# Designing a nanobody against an Actinomycetota two-component system response regulator

Target: MRLDPQARRAWRGGRELELTRTEFELLELLIRNAGVVLDHSTIYDRIWGYDFGPGSKNLAVYVGYLRRKLDEPQLIHTVRGVGYVLRED

Starting nanobody, numbered sequentially like the target: DVQLVESGGGSVQAGGSLRLSCAASGRISSFKAVAWFRQAPGKEREFVVAIWWDDGNTSYADSVKGRFTISVDNAKDTVYLQMNSLKPEDTAVYYCAAKDHRYRSGDYKIYWGLGTQVTVSS

Co-folded model of the target and the binder:
Amino acid sequence: MRLDPQARRAWRGGRELELTRTEFELLELLIRNAGVVLDHSTIYDRIWGYDFGPGSKNLAVYVGYLRRKLDEPQLIHTVRGVGYVLRED
Amino acid sequence: DVQLVESGGGSVQAGGSLRLSCAASGRISSFKAVAWFRQAPGKEREFVVAIWWDDGNTSYADSVKGRFTISVDNAKDTVYLQMNSLKPEDTAVYYCAAKDHRYRSGDYKIYWGLGTQVTVSS
């Protein structure tokens, strides 16, 4: 995985990923914390925050978007009841 | 810098309606979210409603659900707040706020308008 945070661009194996700004932010957060399980509330706070009202976002939907765009093999793993982690197996 | 300018405030009797506008000096759709807040005299500023551009989702404070509606005109870079069935408790200065996208440092940039007064009399 390669990121260019200034240009908000990301690649996997030479293929550029077509990410929305929110998807890039989520991927960057997971990559910067690779190997660390981030819980749902931590990810939510860092991507959307709670200062613009109660949480209304479905984090799992956005993780699903990233998984489809990252393709195989899986880099983002669900830790049931806790959150998500980015790691190579 | 982006500037946000609210308008449409005024005085209305209880049960009446007002429509607030928030015009942005830049592209409104470039933000992550836009929200309305309000502050009554002697009280803390409180959340009213937000719209998020990443999925178009909206969220309302319980106190305004069913009475207030947020909408957007992207061509005019303007966000609206339609306020129906107004109550004296809705009397406040209403502020428009826009949340920029998060950058690497984890800083959010939030732009605030100067506010517009809404007064609802019995």
């Amino acid at each position: 995985m390669r990121l260019d945070p200034q240009a908000r661009r990301a690649w996997r194996g030479g293929r550029e990923l077509e990410l929305t700004r929110t998807e890039f932010e989520l991927l960057e957060l997971l990559i910067r914390n690779a190997g660390v399980v981030l819980d749902h509330s931590t990810i939510y706070d860092r991507i959307w925050g709670y200062d613009f009202g109660p949480g209304s976002k479905n984090l799992a939907v956005y993780v699903g978007y990233l998984r489809r765009k990252l393709d195989e093999p899986q880099l983002i793993h669900t830790v049931r009841g806790v959150g998500y982690v980015l790691r190579e197996d | 810098d982006v500037q946000l300018v609210e308008s449409g405030g005024g005085s209305v009797q209880a049960g009446g309606s007002l429509r607030l506008s928030c015009a942005a000096s830049g592209r409104i759709s470039s933000f992550k979210a836009v929200a309305w807040f309000r502050q009554a005299p002697g009280k803390e500023r409180e959340f009213v409603v937000a719209i998020w551009w990443d999925d178009g989702n909206t969220s309302y404070a319980d106190s305004v659900k069913g009475r207030f509606t947020i909408s957007v005109d992207n061509a005019k870079d303007t966000v609206y707040l339609q306020m129906n069935s107004l109550k004296p408790e809705d009397t406040a200065v209403y502020y428009c706020a826009a949340k920029d996208h998060r950058y690497r440092s984890g800083d959010y940039k939030i732009y605030w308008g100067l506010g517009t007064q809404v007064t609802v009399s019995s």

All structures and outcomes here were computed by comparing predicted complexes, and none was measured.

## Round 1: S30D and V34T

Together, S30D and V34T improved predicted binding. In the binder's CDR1, Ser30 had made a backbone hydrogen bond to target Arg21, which Asp30 only grazed. Position 34 brushed target Phe52 before and after. Binder Lys32 gained packing against target Trp48, while binder His101 lost its hydrogen bond to target Glu25. The contacts did not clearly explain the gain. This design became the incumbent, the best so far and the base for further swaps.

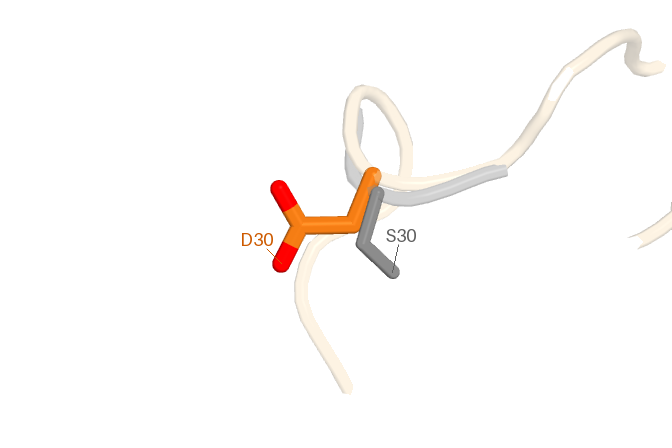
Close-up of S30D, with the old side chain gray and the new one orange; target residues, blue in these views, were too distant to draw. Each close-up shows one of several predicted models, with close polar atoms joined by dashes; some don't hold up in repeat predictions, and the text doesn't count them.

## Round 2: K99R

Introducing K99R brought a decline in predicted binding. In CDR3, Lys99 had hydrogen-bonded to the backbone of target Trp48, packed against target Phe52 and formed a salt bridge with target Asp51. Arginine kept the charge but lost the salt bridge, suggesting that its longer, flat-ended side chain fitted the site less well. Lys99 stayed.

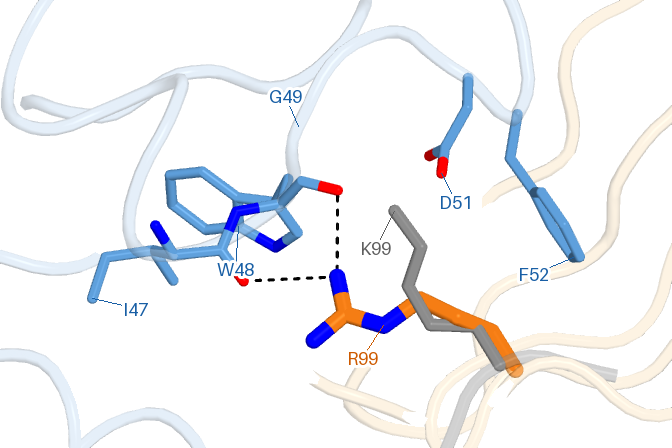
K99R with target Trp48, Asp51 and Phe52.

## Round 3: N57S and K99R

The pairing of N57S with K99R greatly weakened the modelled interaction and was dropped. In CDR2, Ser57 hydrogen-bonded to target Lys57, whereas Asn57 had bonded to target Ser56. Arg99 again lacked the salt bridge to target Asp51, although it added packing against target Trp48. The contacts left unclear why the pair fared worse than K99R alone.

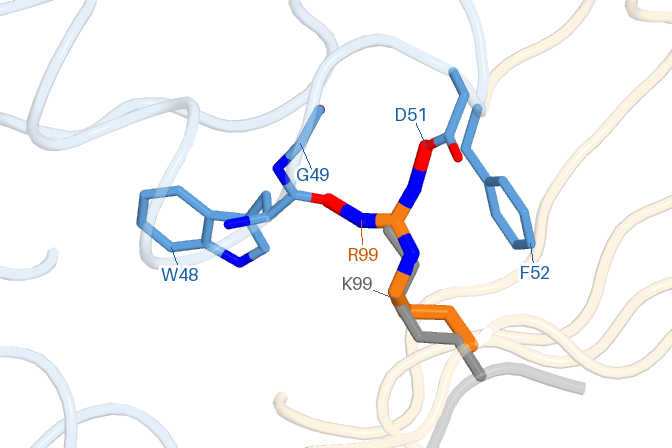
K99R beside target Trp48, Gly49, Asp51 and Phe52.

## Round 4: F31S

With F31S, the binder was predicted to bind about as strongly as the incumbent. Neither side chain at this CDR1 position made steady contact with the target, which probably explained why losing an aromatic ring mattered so little. The incumbent kept Phe31.

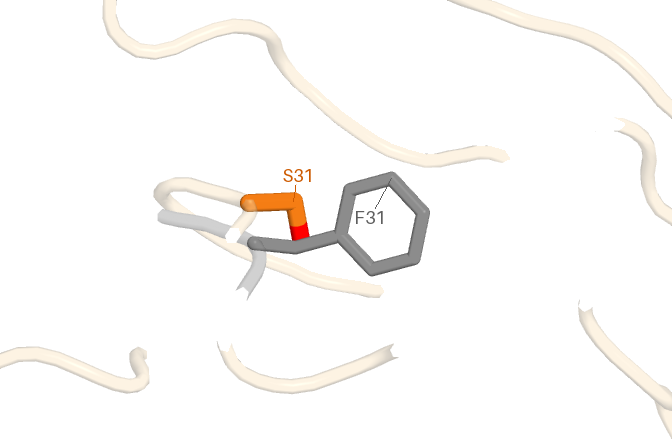
F31S, with no target residue near enough to draw.

## Round 5: D30F and D54S

For the binder carrying D30F and D54S, predicted association was strongly disfavored relative to the incumbent. No reliable pose emerged, so the new contacts could not be read. Asp30 had only grazed target Arg21, but Asp54 in CDR2 had hydrogen-bonded to target Thr22, Trp48 and Tyr62 and formed a salt bridge with target Lys57. A short, neutral serine plausibly could not sustain that network, though phenylalanine may also have contributed. Both swaps were discarded.

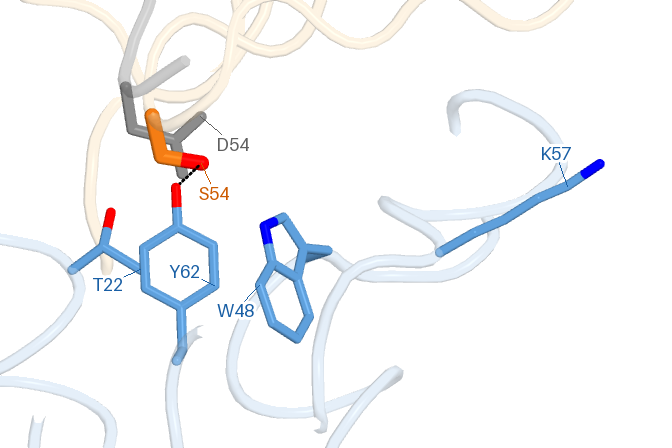
D54S with target Thr22, Trp48, Lys57 and Tyr62.

## Round 6: S105Q

After S105Q, the modelled binder held the target about as tightly as the incumbent did. Ser105 in CDR3 had skimmed target Glu28, Arg32 and Arg46, and glutamine found no steady partner. The position appeared peripheral, and serine stayed.

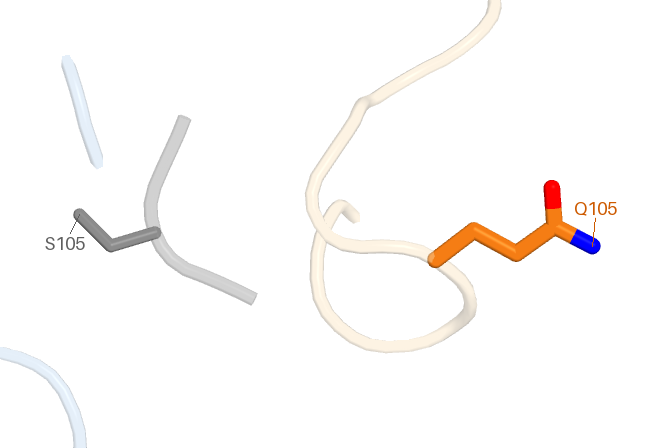
S105Q, with the old binder laid onto the new pose and no target residue close enough to draw.

## Round 7: S59L and R102Q

Combining S59L and R102Q weakened predicted binding. Leu59 in CDR2 packed against target Gly53, Pro54 and Ser56, where serine had made only glancing contact. Gln102 in CDR3 preserved the hydrogen bonds to target Glu25 and the Arg46 backbone, and removed a positive charge near Arg46, but its packing moved from Arg46 to Glu25. Binder Lys32 and Phe47 lost packing against target Trp48 and Pro54, respectively. These losses may have outweighed the local gains, and neither swap was kept.

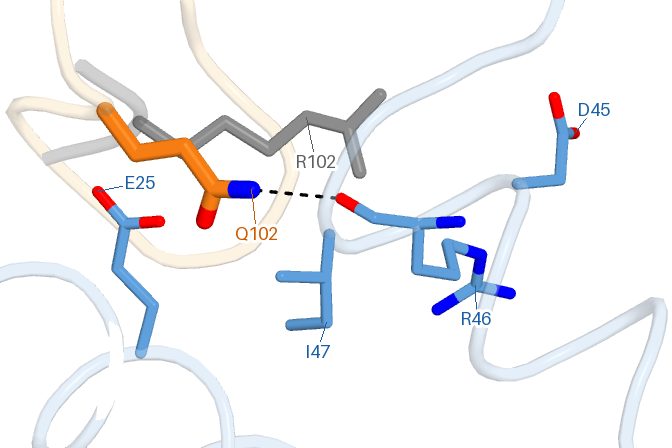
R102Q with target Glu25, Asp45, Arg46 and Ile47.

## Round 8: D54E and H101W

Introducing D54E and H101W brought an improvement in predicted binding. Glu54 gave up aspartate's links to target Trp48, Lys57 and Tyr62, kept a hydrogen bond to Thr22, and reached the backbone of Arg21 and Thr22. In CDR3, His101 had packed against target Arg21, and the larger Trp101 covered Glu25 as well. Longer reach and a broader ring may both have helped, but their effects were not separated. This design became the incumbent.

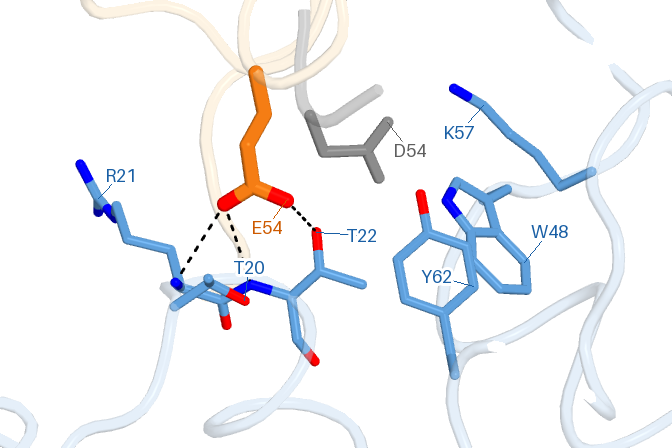
D54E with target Arg21, Thr22, Trp48, Lys57 and Tyr62.

## Round 9: K32R and S105Q

The pairing of K32R with S105Q left the predicted strength of the interaction essentially alone. In CDR1, arginine preserved lysine's salt bridge to target Glu25 and hydrogen bond to the target Ile47 backbone, adding a bond to Thr22 and packing against Ile47. Gln105 exchanged serine's backbone hydrogen bond to target Arg46 for packing against target Arg32. Binder Arg102 lost its bond to target Glu25. Gains and losses apparently balanced, and the incumbent stood.

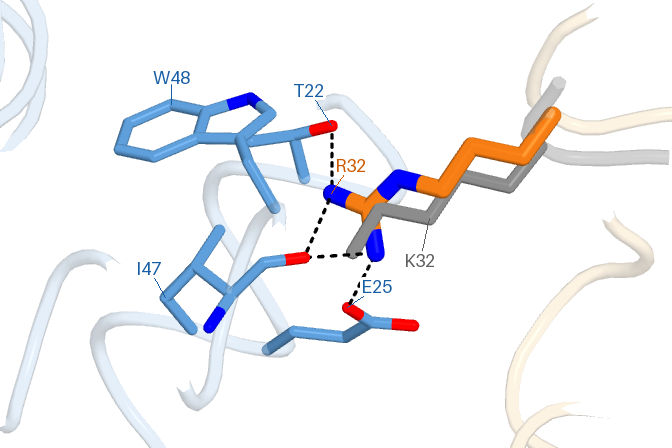
K32R with target Thr22, Glu25, Ile47 and Trp48.

## Round 10: N57S

With N57S alone, the binder was expected to bind about as strongly as the incumbent. Its hydrogen bond again moved from target Ser56 to target Lys57, apparently an even trade in this background. Asn57 stayed.

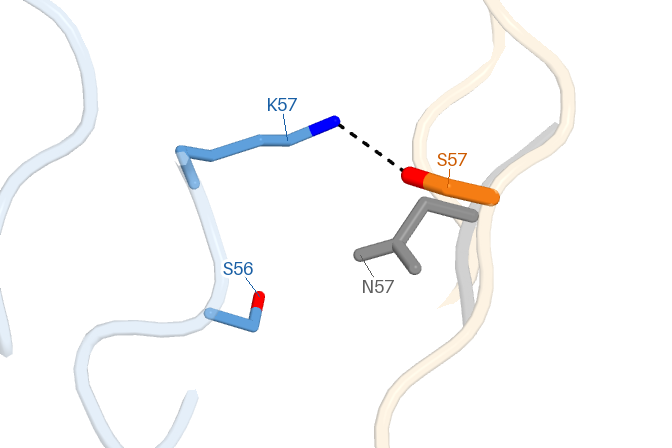
N57S with target Ser56 and Lys57.

## Round 11: R104Y

For the binder carrying R104Y, computed association was on par with the incumbent. Arg104 in CDR3 had only brushed target Glu28, while tyrosine packed against target Pro5 and Arg32. This extra contact brought no evident benefit, and arginine remained.

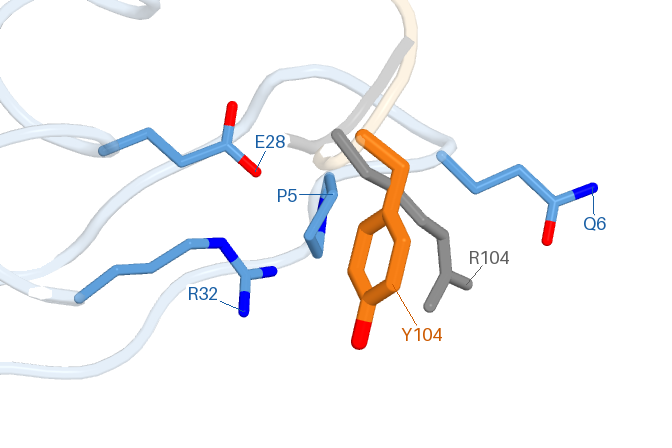
R104Y with target Pro5, Gln6, Glu28 and Arg32.

## Round 12: Y108D

After Y108D, the binder was predicted to hold the target more tightly than the incumbent did. Tyr108 in CDR3 had hydrogen-bonded to the backbone of target Arg46, Ile47 and Trp48 and packed against Trp48, whereas aspartate merely grazed Arg46. Elsewhere, binder Asp30 gained a salt bridge and a backbone hydrogen bond to target Arg21, and binder Tyr103 bonded to target Arg8. Removing the ring may have let the loops settle differently, and a negative charge may have suited the nearby Arg46. This design became the incumbent.

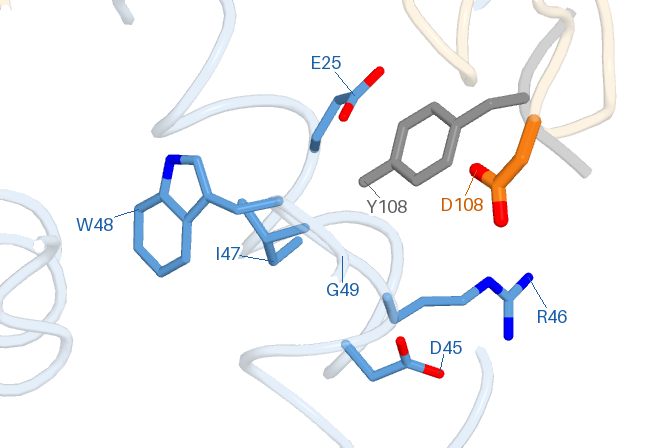
Y108D with target Arg46, Ile47 and Trp48.

## Round 13: D55N and R102K

Together, D55N and R102K weakened predicted binding and were dropped. Asp55 in CDR2 had formed a salt bridge with target Lys57 and a hydrogen bond with target Tyr62. Neutral asparagine lost both, and binder Trp52 stopped packing against that lysine. Lys102, like arginine, bonded through its backbone to target Glu25 and sat near the like-charged Arg46. The lost acid was therefore the likelier cause, though it was not tested alone.

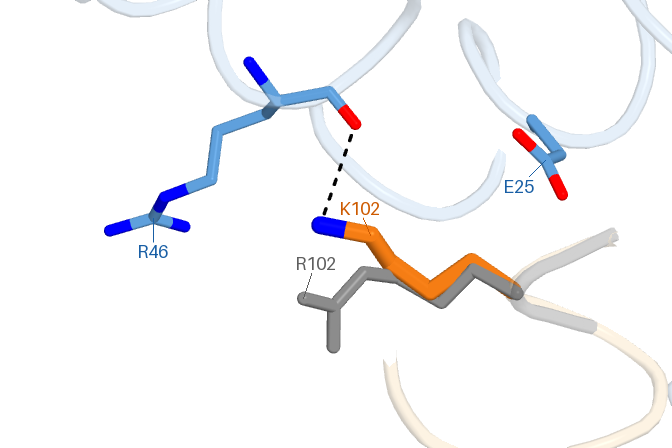
R102K with target Glu25 and Arg46.

## Round 14: A98K and R102N

Introducing A98K and R102N brought a decline in modelled binding. Position 98 in CDR3 only grazed target Phe52 with either side chain. Asn102 made no steady contact, losing the backbone bond to target Glu25. Neighboring Tyr103 lost its own bond to Glu25 and its packing against target Arg21 and Phe24. Either swap could have unsettled the loop, and neither was kept.

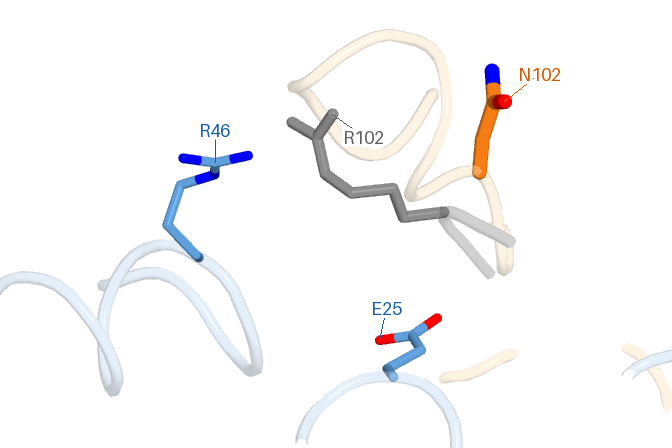
R102N with target Glu25 and Arg46.

## Round 15: D30F and A33N

The pairing of D30F with A33N greatly weakened the predicted interaction, and the pose shifted. Phe30 lost aspartate's salt bridge and backbone bond to target Arg21. Ala33 in CDR1 had packed against target Phe52, but Asn33 met target Tyr50 instead, as did binder Ala35 and Phe37. A larger, polar side chain may have displaced Phe52 from its nonpolar seat, compounding the lost charge pair. The incumbent stood.

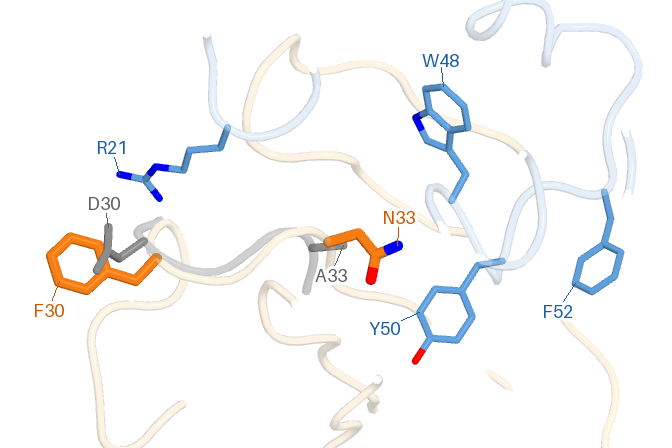
A33N and D30F with target Arg21, Trp48, Tyr50 and Phe52.

## Round 16: A35W and W101Q

With A35W and W101Q, the binder was predicted to bind far more weakly than the incumbent, and no dependable pose was found. Ala35 in CDR1 had lain against target Phe52, probably leaving little room for tryptophan. Glutamine also removed the ring that had covered target Arg21, Thr22 and Glu25. Either could have been responsible, and both were discarded.

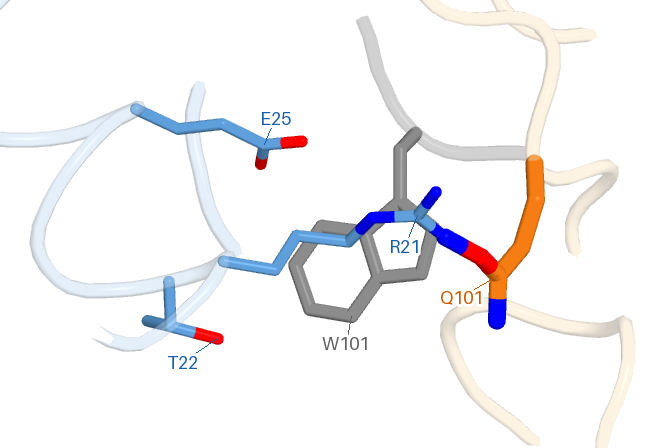
W101Q with target Arg21, Thr22 and Glu25.

## Round 17: A35Y and K99W

For the binder carrying A35Y and K99W, computed association was strongly disfavored, again without a trustworthy pose. Both original residues had packed against target Phe52, so the large rings plausibly crowded its site. Tryptophan also could not reproduce lysine's salt bridge to target Asp51. The incumbent was retained.

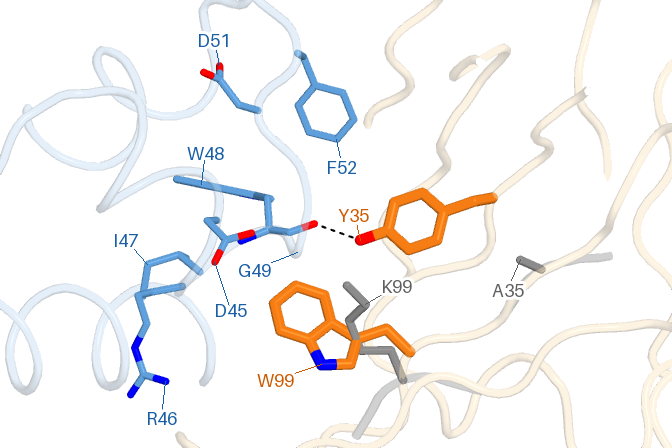
K99W and A35Y with target Trp48, Asp51 and Phe52.

## Round 18: K99T and Y103K

After K99T and Y103K, the modelled binder held the target far more loosely than the incumbent did, in a shifted pose. Thr99 packed against target Trp48 and Phe52 but lacked lysine's salt bridge and hydrogen bond. Tyr103 had packed against target Arg8, Arg21, Phe24 and Glu25, with hydrogen bonds to Arg8 and Glu25. Lys103 made no steady contact, perhaps repelled by the arginines. Both losses may have mattered, and the pair was dropped.

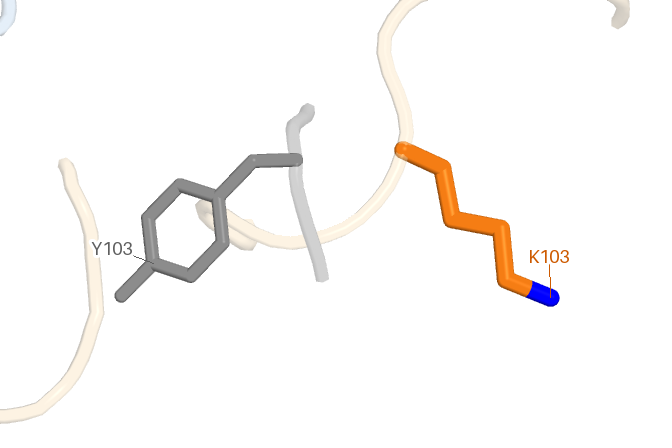
Y103K, with the old binder laid onto the new pose and no target residue within drawing range.

## Round 19: T34V and W101H

Restoring starting residues through T34V and W101H greatly weakened predicted binding. Position 34 still only brushed target Phe52. His101 hydrogen-bonded to target Arg21 and Glu25 but lacked tryptophan's packing against Thr22 and Glu25, and binder Tyr103 lost its hold on target Phe24 and Glu25. This suggested that tryptophan supported the neighboring contacts, although a role for Thr34 could not be excluded. The incumbent stood.

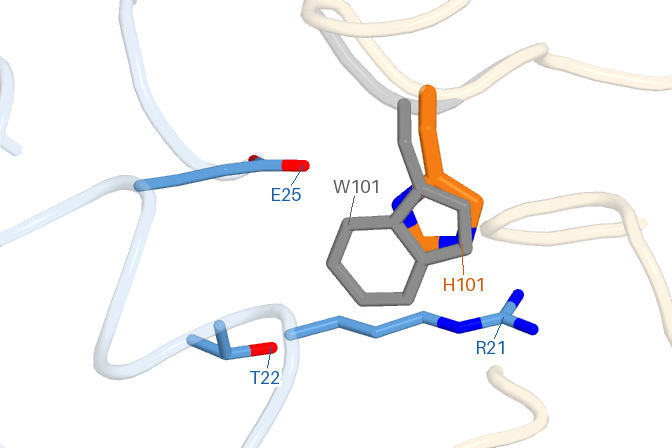
W101H with target Arg21, Thr22 and Glu25.

## The final design

The best design came from round 12 and carried S30D, V34T, D54E, H101W and Y108D. Its modelled interface was confident, and its predicted binding was far better than that of the starting nanobody.

Final sequence: DVQLVESGGGSVQAGGSLRLSCAASGRISDFKATAWFRQAPGKEREFVVAIWWEDGNTSYADSVKGRFTISVDNAKDTVYLQMNSLKPEDTAVYYCAAKDWRYRSGDDKIYWGLGTQVTVSS

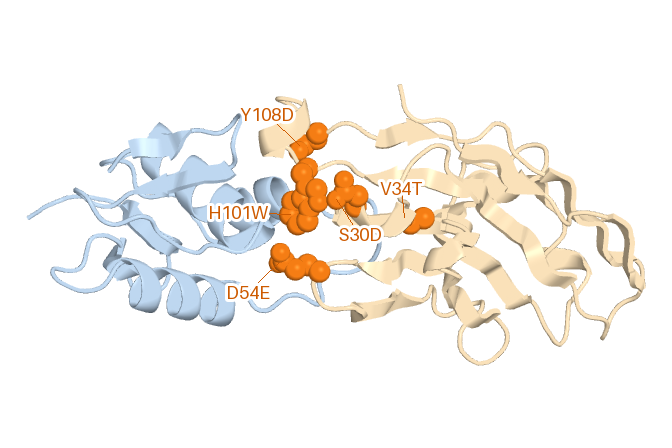
The final complex, with the target pale blue, the binder pale orange and the side chains that differ from the start as orange spheres.

## What the predictions favored

The predictions favored a nonpolar seat for target Phe52, built from small binder residues (Ala33, Ala35 and Ala50) and larger walls (Phe37, Phe47, Trp52 and Ile110). Beside it, they favored lysine at binder position 99, which reached target Asp51 and the Trp48 backbone. Even arginine was a poorer substitute.

Around target Arg21 and Glu25, the favored designs carried the aromatic side chains Trp101 and Tyr103, with Arg102 bonding through its backbone. Complementary charges completed the interface: binder Asp30 with target Arg21, binder Lys32 (or arginine) with target Glu25, and binder Asp55 with target Lys57. Binder Glu54 reached the target backbone at Arg21 and Thr22. At binder position 108, aspartate was preferred to tyrosine despite making less contact, while positions 31, 57, 104 and 105 appeared more tolerant.

The predictions argued against crowding target Phe52, removing the binder's paired charges, or replacing its rings at 101 and 103. Designs that replaced binder Arg102 also fared worse. Apart from the result for K99R, these cautions rested on paired swaps, so they were less certain for any single residue.